The target is excinuclease ABC subunit C from the Bacteroidota/Chlorobiota group.

Target sequence: MNYFTYIIQSESTEKLYIGQTNNIQNRLLQHNSDISLSTKNKGPWKILFVKGFESRTEAILPEKKLKAFKNKQRILRWIELNSP

Starting nanobody, numbered sequentially like the target: QVQLVESGGGSVQAGGSLRLSCVASGDVGSILTVGWFRQAPGKEREGVAALLIAANIPYYADSVKGRFTVSLDNAKNTVYLQMNSLKPEDTALYYCAAAGSFTPFWTRPDKYAYWGQGTQVTVSA

This is the structural model for those sequences.
């Protein structure tokens, strides 16, 4: 698996960030080192969801679906109900 | 299909150490999370540790924090559980399990698709 959909949550603000990447380790480090503008100064971030895919197209679909919820509680429920 | 095989179990006295191995084969590229579980006689299977492989982030149950360490050897497709300062209450059948996703519910057995057969750990007083 070379592509990832992920959800992280700020421990300080409880806000969610939903993303897609082909290098999950580096991307999570960027979020927690405040390099990423979208998550800067909102760390530390905890991981709520990661799923791997064989293609970027497959990884983008759940990312777009989750962003379209625009509702933190719907996203959290989706995570809890998701099976591996 | 993924196959998981545990090894490294045995008998030790309290205070001792053991290292368990979980060797993965088959479609190992589909594995994102490896969990370690244990089950003592008459008790529910419980999650003790997990590793989010792609990010190399470990998770531990409170009962084992500071004593157990999970690690990965990518070249051997092997996840290790180093168990130090063992106690009689650590006596159990230990399983590794694998999943294609990660959530905070890593202690729940129903979040894992593949399971090993288990390796026995016995800690005597």
């Amino acid at each position: 698996m070379n592509y990832f959909t992920y959800i992280i949550q700020s421990e300080s603000t409880e806000k969610l960030y939903i993303g897609q990447t082909n290098n999950i380790q580096n991307r999570l480090l960027q979020h927690n080192s405040d390099i990423s503008l979208s998550t800067k100064n909102k760390g530390p971030w905890k991981i709520l969801f990661v799923k791997g895919f064989e293609s970027r197209t497959e990884a983008i679909l759940p990312e777009k679906k989750l962003k379209a919820f625009k509702n933190k509680q719907r996203i959290l429920r989706w995570i809890e109900l998701n099976s591996p | 299909q993924v196959q998981l095989v545990e090894s490294g179990g045995g008998s030790v006295q309290a205070g001792g150490s053991l290292r368990l191995s979980c060797v993965a084969s088959g479609d190992v590229g589909s594995i994102l999370t490896v969990g370690w579980f244990r089950q003592a006689p008459g008790k529910e299977r419980e999650g003790v540790a997990a590793l989010l492989i792609a990010a190399n982030i470990p998770y531990y149950a409170d009962s084992v924090k500071g004593r157990f360490t999970v690690s990965l050897d990518n070249a051997k497709n092997t996840v290790y559980l180093q168990m130090n300062s063992l106690k009689p209450e650590d006596t159990a059948l230990y399983y590794c399990a694998a999943a294609g996703s990660f959530t905070p519910f890593w202690t729940r057995p129903d979040k894992y698709a593949y399971w090993g057969q288990g390796t026995q750990v016995t800690v005597s007083a």

Every structure and outcome here is computed, and none has been checked by experiment.

The first mutant pairs Ser30→Val in CDR1 with Phe102→Leu in CDR3. Ser30 grazes target Met1, while Phe102 rests against target Ile47 and makes a backbone hydrogen bond with target Val50. Relative to the running best, still the starting design, this mutant is predicted to bind far worse. No reliable pose emerges. Leucine may cover Ile47 less well than a ring, but either substitution could be responsible.

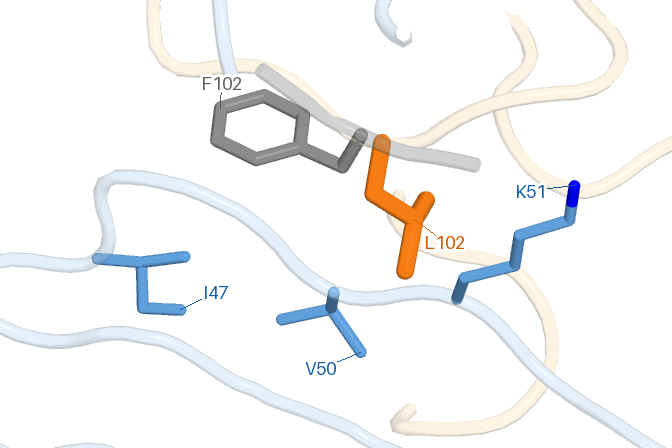
Phe102→Leu beside target Ile47, Val50 and Lys51, with the old side chain gray, the new one orange and target residues blue. Each close-up shows one of several predicted models, with close polar atoms joined by dashes; the text goes by what most predictions agree on, which may be fewer bonds.

Next come Leu32→Tyr in CDR1 and Ser101→Met in CDR3. Leu32 touches target Phe4, Val50 and Lys51, and Ser101 also meets that lysine. With both substitutions present, the binder's hold is predicted to loosen greatly. Tyr32 trades Val50 and Lys51 for target Met1 and Gly52, and Met101 adds target Asn82. Despite new contacts elsewhere, one or both side chains may be too bulky.

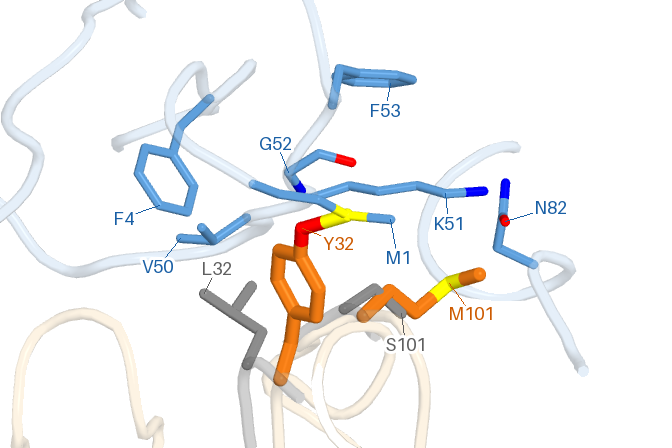
Leu32→Tyr and Ser101→Met among target Met1, Phe4, Val50, Lys51, Gly52 and Asn82.

Phe102→Tyr adds a hydroxyl to the ring lying against target Ile47. This mutant's computed affinity stays level with the running best, which is retained. The Ile47 contact and the backbone bond to target Val50 survive, suggesting that the hydroxyl is tolerated but adds little.

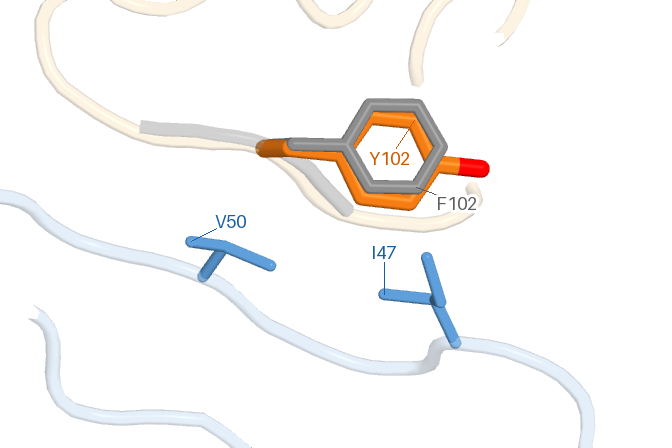
Phe102→Tyr with target Ile47 and Val50.

Phe102→His changes the same ring, together with Asp110→Ser at a CDR3 residue that brushes target Pro84. Predicted affinity falls. His102 keeps the backbone bond but loses target Ile47, and Ser110 finds no lasting partner. A smaller, more polar ring plausibly suits isoleucine poorly, though Ser110 may contribute.

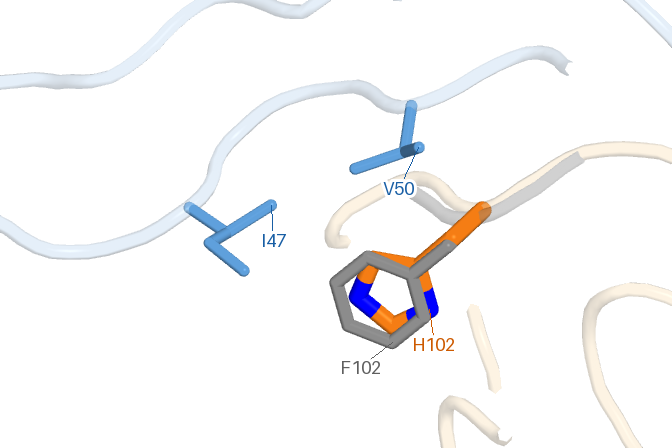
Phe102→His with target Ile47 and Val50.

Ala54→Tyr enlarges a CDR2 residue touching target Phe4, while Lys111→Val replaces a CDR3 lysine that hydrogen-bonds to the backbone of target Glu80 and Asn82. Relative to the running best, this mutant is expected to bind worse. Tyr54 adds target Met1, and Val111 meets target Ser83. Valine's side chain cannot donate hydrogen bonds, a possible cost, although the two effects are not separated.

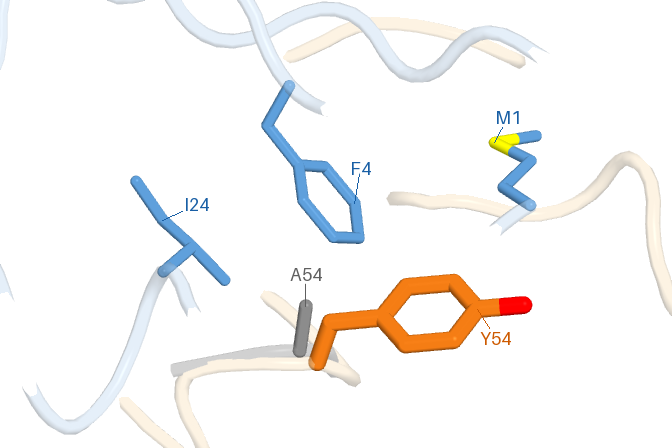
Ala54→Tyr near target Met1, Phe4 and Ile24.

Leu52→Lys in CDR2 comes with Tyr112→Leu in CDR3. Leu52 leans on target Val50, and Tyr112 only skims target Pro84. With these in place, the modelled hold loosens sharply. The binder has no dependable pose. Placing a charge against a nonpolar surface is costly, which makes lysine the likelier cause.

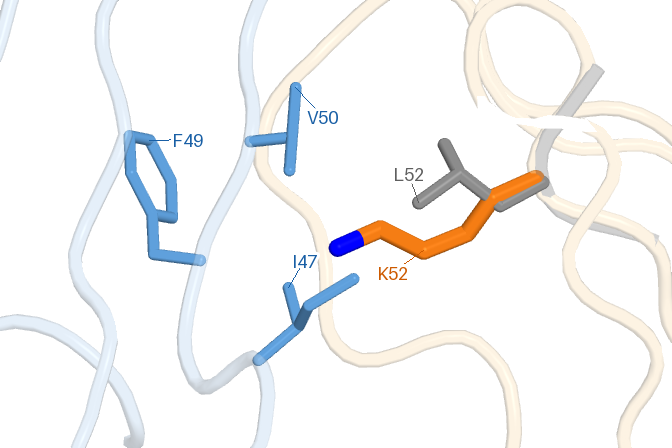
Leu52→Lys, overlaid on the earlier design's pose, with target Ile47, Phe49 and Val50.

Leu32→Val shortens the side chain touching target Phe4, Val50 and Lys51. Predicted affinity rises above the running best, and this mutant takes its place. Val32 keeps only Val50 as a close partner, so added contact cannot explain the gain. A compact side chain may let neighboring loops settle more comfortably.

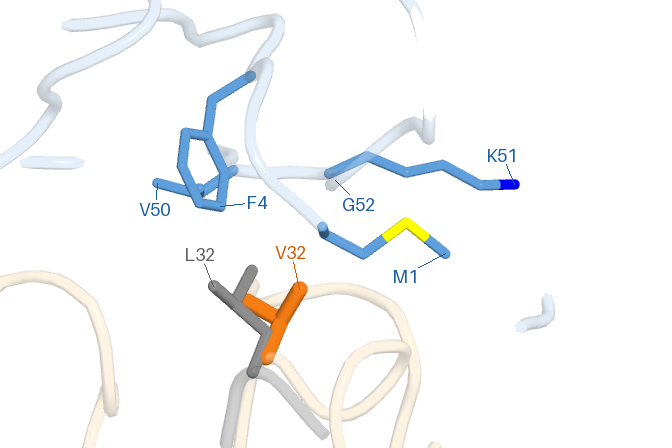
Leu32→Val among target Met1, Phe4, Val50, Lys51 and Gly52.

Ala54→Pro, beside target Phe4, is combined with Phe105→Tyr, a CDR3 ring against target Glu80. Computed affinity rises, and both substitutions are carried forward. Each residue keeps its partner, so the contacts offer no explanation. Proline may stiffen CDR2, and tyrosine may suit the polar surroundings of a glutamate.

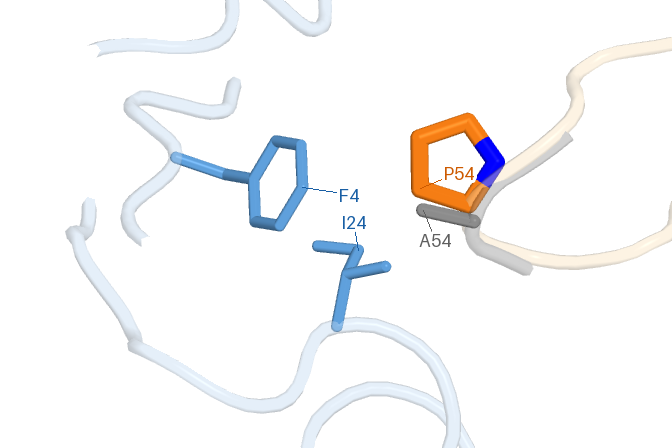
Ala54→Pro near target Phe4 and Ile24.

Pro104→Val alters the CDR3 residue against target Leu48, alongside Tyr112→Leu at the fringe near target Pro84. Relative to the running best, this mutant is predicted to bind better, and both substitutions stay. Val104 still touches Leu48 and now forms a backbone hydrogen bond with it, while Leu112 remains peripheral. Binder Gly100 gains a backbone bond to target Gly52, Ser101 reaches target Phe49 and Tyr105 reaches target Ile79, though some other contacts fade. Unlike proline, valine has a backbone NH, which may help CDR3 pair with the target's strand. Its share of the gain is not isolated.

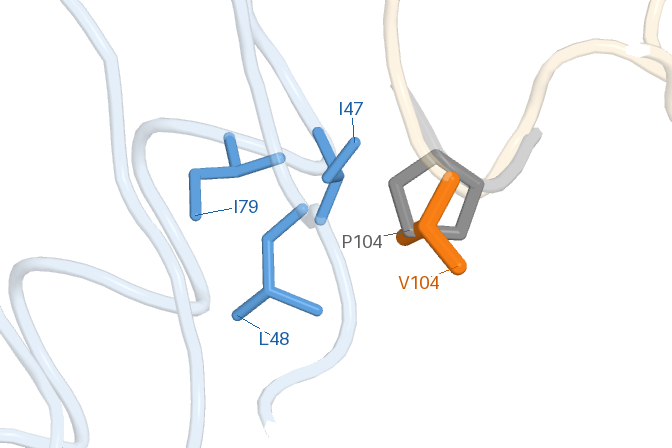
Pro104→Val with target Ile47, Leu48 and Ile79.

Phe102→Tyr returns at the ring against target Ile47, now with Leu112→Phe at the loose contact with target Pro84. The binder's hold is expected to remain about the same, and neither is adopted. Tyr102 spreads onto target Leu48 and Val50 as binder Leu52 loses Ile47, so these changes may cancel. Phe112 stays marginal.

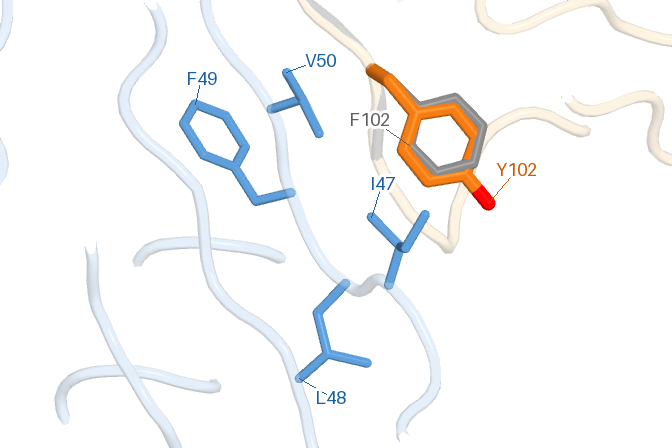
Phe102→Tyr with target Ile47, Leu48, Phe49 and Val50.

Val32→Thr and Leu112→Ser put hydroxyls at two lightly engaged positions: Val32 now just grazes target Phe4, Val50 and Gly52, and Leu112 grazes target Pro84. Modelled affinity sinks far below the running best. No credible pose is found, which such faint contacts do not explain. Either nonpolar side chain may help support its loop.

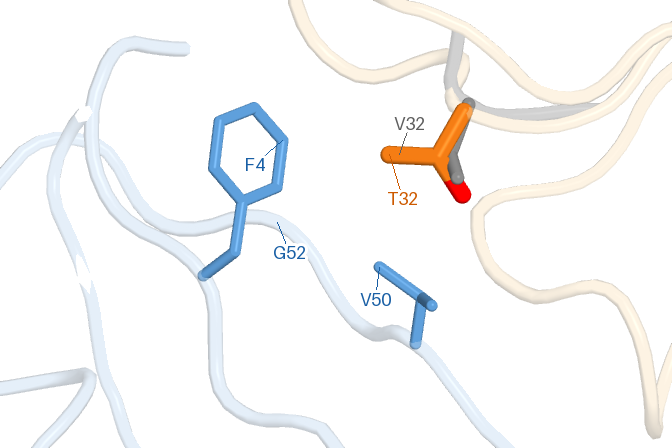
Val32→Thr, overlaid on the earlier design's pose, with target Phe4, Val50 and Gly52.

Lys111→Leu replaces only the lysine bonded to the backbone of target Glu80 and Asn82. Predicted affinity drops. Leu111 merely brushes target Ser83 and Pro84, and binder Arg108 loses its salt bridge to Glu80. As with valine earlier, a hydrocarbon apparently cannot replace the amine that anchors this part of CDR3.

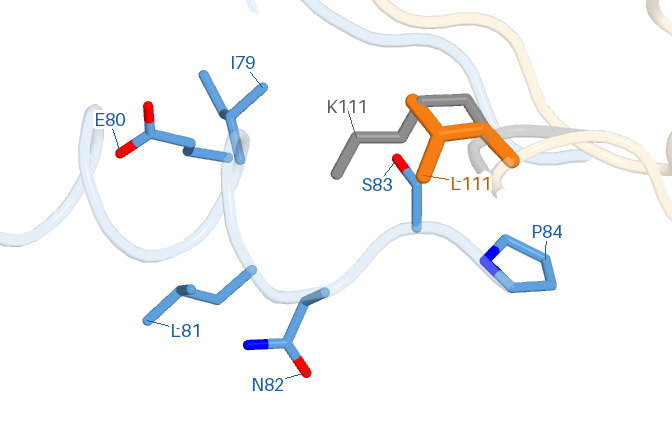
Lys111→Leu beside target residues Ile79 through Pro84.

Tyr105→Phe removes the hydroxyl from the ring against target Ile79 and Glu80. Relative to the running best, this mutant is expected to bind far worse. The pose becomes uncertain, yet the starting design had a defined interface with phenylalanine here. The hydroxyl thus seems to matter in this remodelled binder, although no specific hydrogen bond explains why.

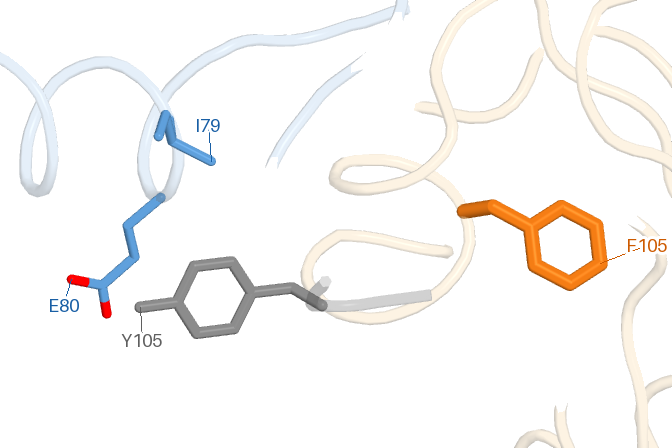
Tyr105→Phe, overlaid on the earlier design's pose, with target Ile79 and Glu80.

Gly29→Ser in CDR1 and Val104→Arg change residues whose backbones bond to target Met1 and Leu48, respectively. With both present, the predicted hold is essentially unchanged, and the running best stands. Both bonds persist, and Arg104 still lies against Leu48, despite approaching the like charge of target Lys46. The backbone seems to matter more than the side chain at these positions.

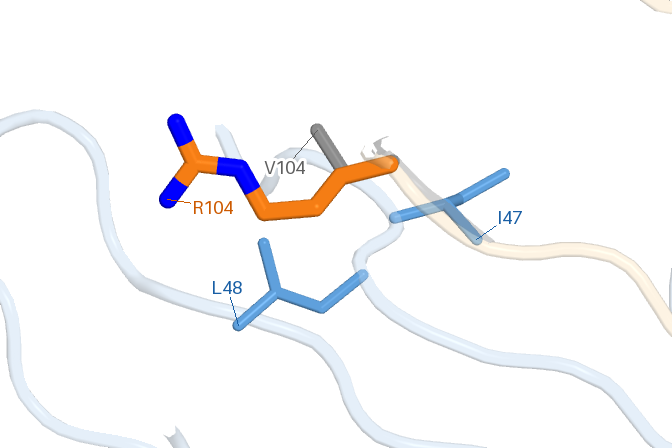
Val104→Arg with target Ile47 and Leu48.

Ser101→Tyr and Phe102→Trp enlarge neighbors, the serine touching target Phe49 and Lys51 and the phenylalanine target Ile47. Computed affinity falls below the running best. Tyr101 adds target Ser83 and Pro84, and Trp102 adds target Leu48, but binder Gly100 loses its backbone bond to target Gly52. Extra bulk at either position may pry the loop from the strand.

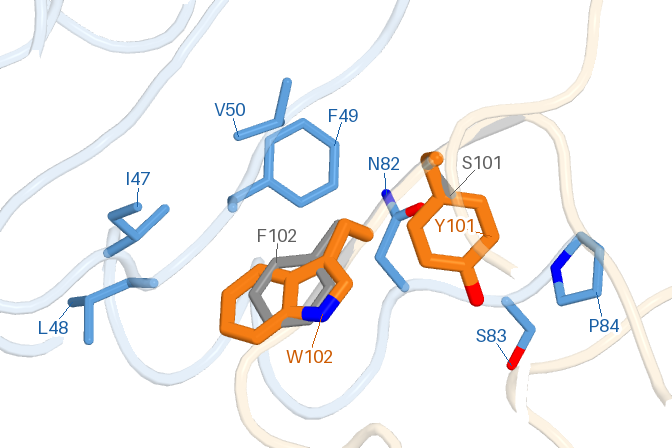
Ser101→Tyr and Phe102→Trp with target Ile47 through Val50 and Asn82 through Pro84.

Leu52→Val trims the side chain against target Ile47 and Val50. Modelled affinity holds steady, and leucine is kept. Val52 has no persistent target contact, and binder Ala55 loses its hydrogen bond to target Gln25. Binder Val32 regains Val50, perhaps compensating. Shrinking this residue appears tolerable, whereas charging it may not be.

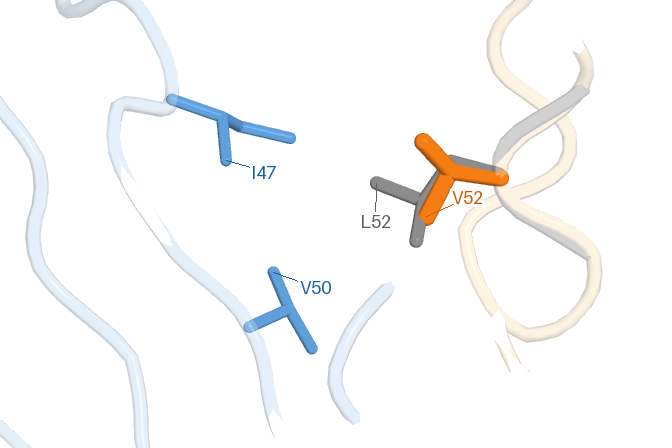
Leu52→Val with target Ile47 and Val50.

The best design overall carries Leu32→Val, Ala54→Pro, Pro104→Val, Phe105→Tyr and Tyr112→Leu, and is predicted to bind far better than the start.

Its sequence: QVQLVESGGGSVQAGGSLRLSCVASGDVGSIVTVGWFRQAPGKEREGVAALLIPANIPYYADSVKGRFTVSLDNAKNTVYLQMNSLKPEDTALYYCAAAGSFTVYWTRPDKLAYWGQGTQVTVSA

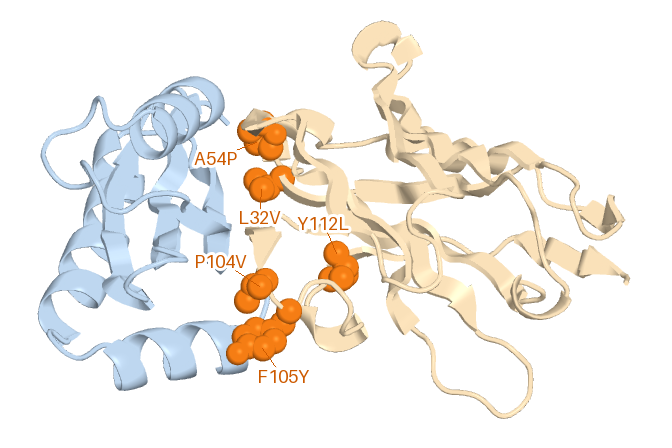
The final complex, with the target pale blue, the binder pale orange and the substituted side chains as orange spheres.

The predictions favor a CDR3 that pairs with the target's strand, with binder residues 100, 102 and 104 making backbone bonds to target Gly52, Val50 and Leu48. That points to a small residue at binder position 101, phenylalanine or tyrosine at 102 against target Ile47, and a free backbone NH at 104. Around target Ile79, Glu80 and Asn82, they favor binder Tyr105 and Lys111, with Arg108 supplying a salt bridge. Near target Phe4 and Val50, compact nonpolar residues fare best: valine at binder position 32, leucine or valine at 52, and proline at 54.

They argue against losing the hydroxyl of binder Tyr105 or the amine of Lys111. More tentatively, because these substitutions came in pairs, they disfavor bulk at binder positions 32 and 101, charge at 52 and small polar residues at 32 or 112. Extra contact alone is a poor guide here, since several mutants touch more of the target yet are predicted to bind worse.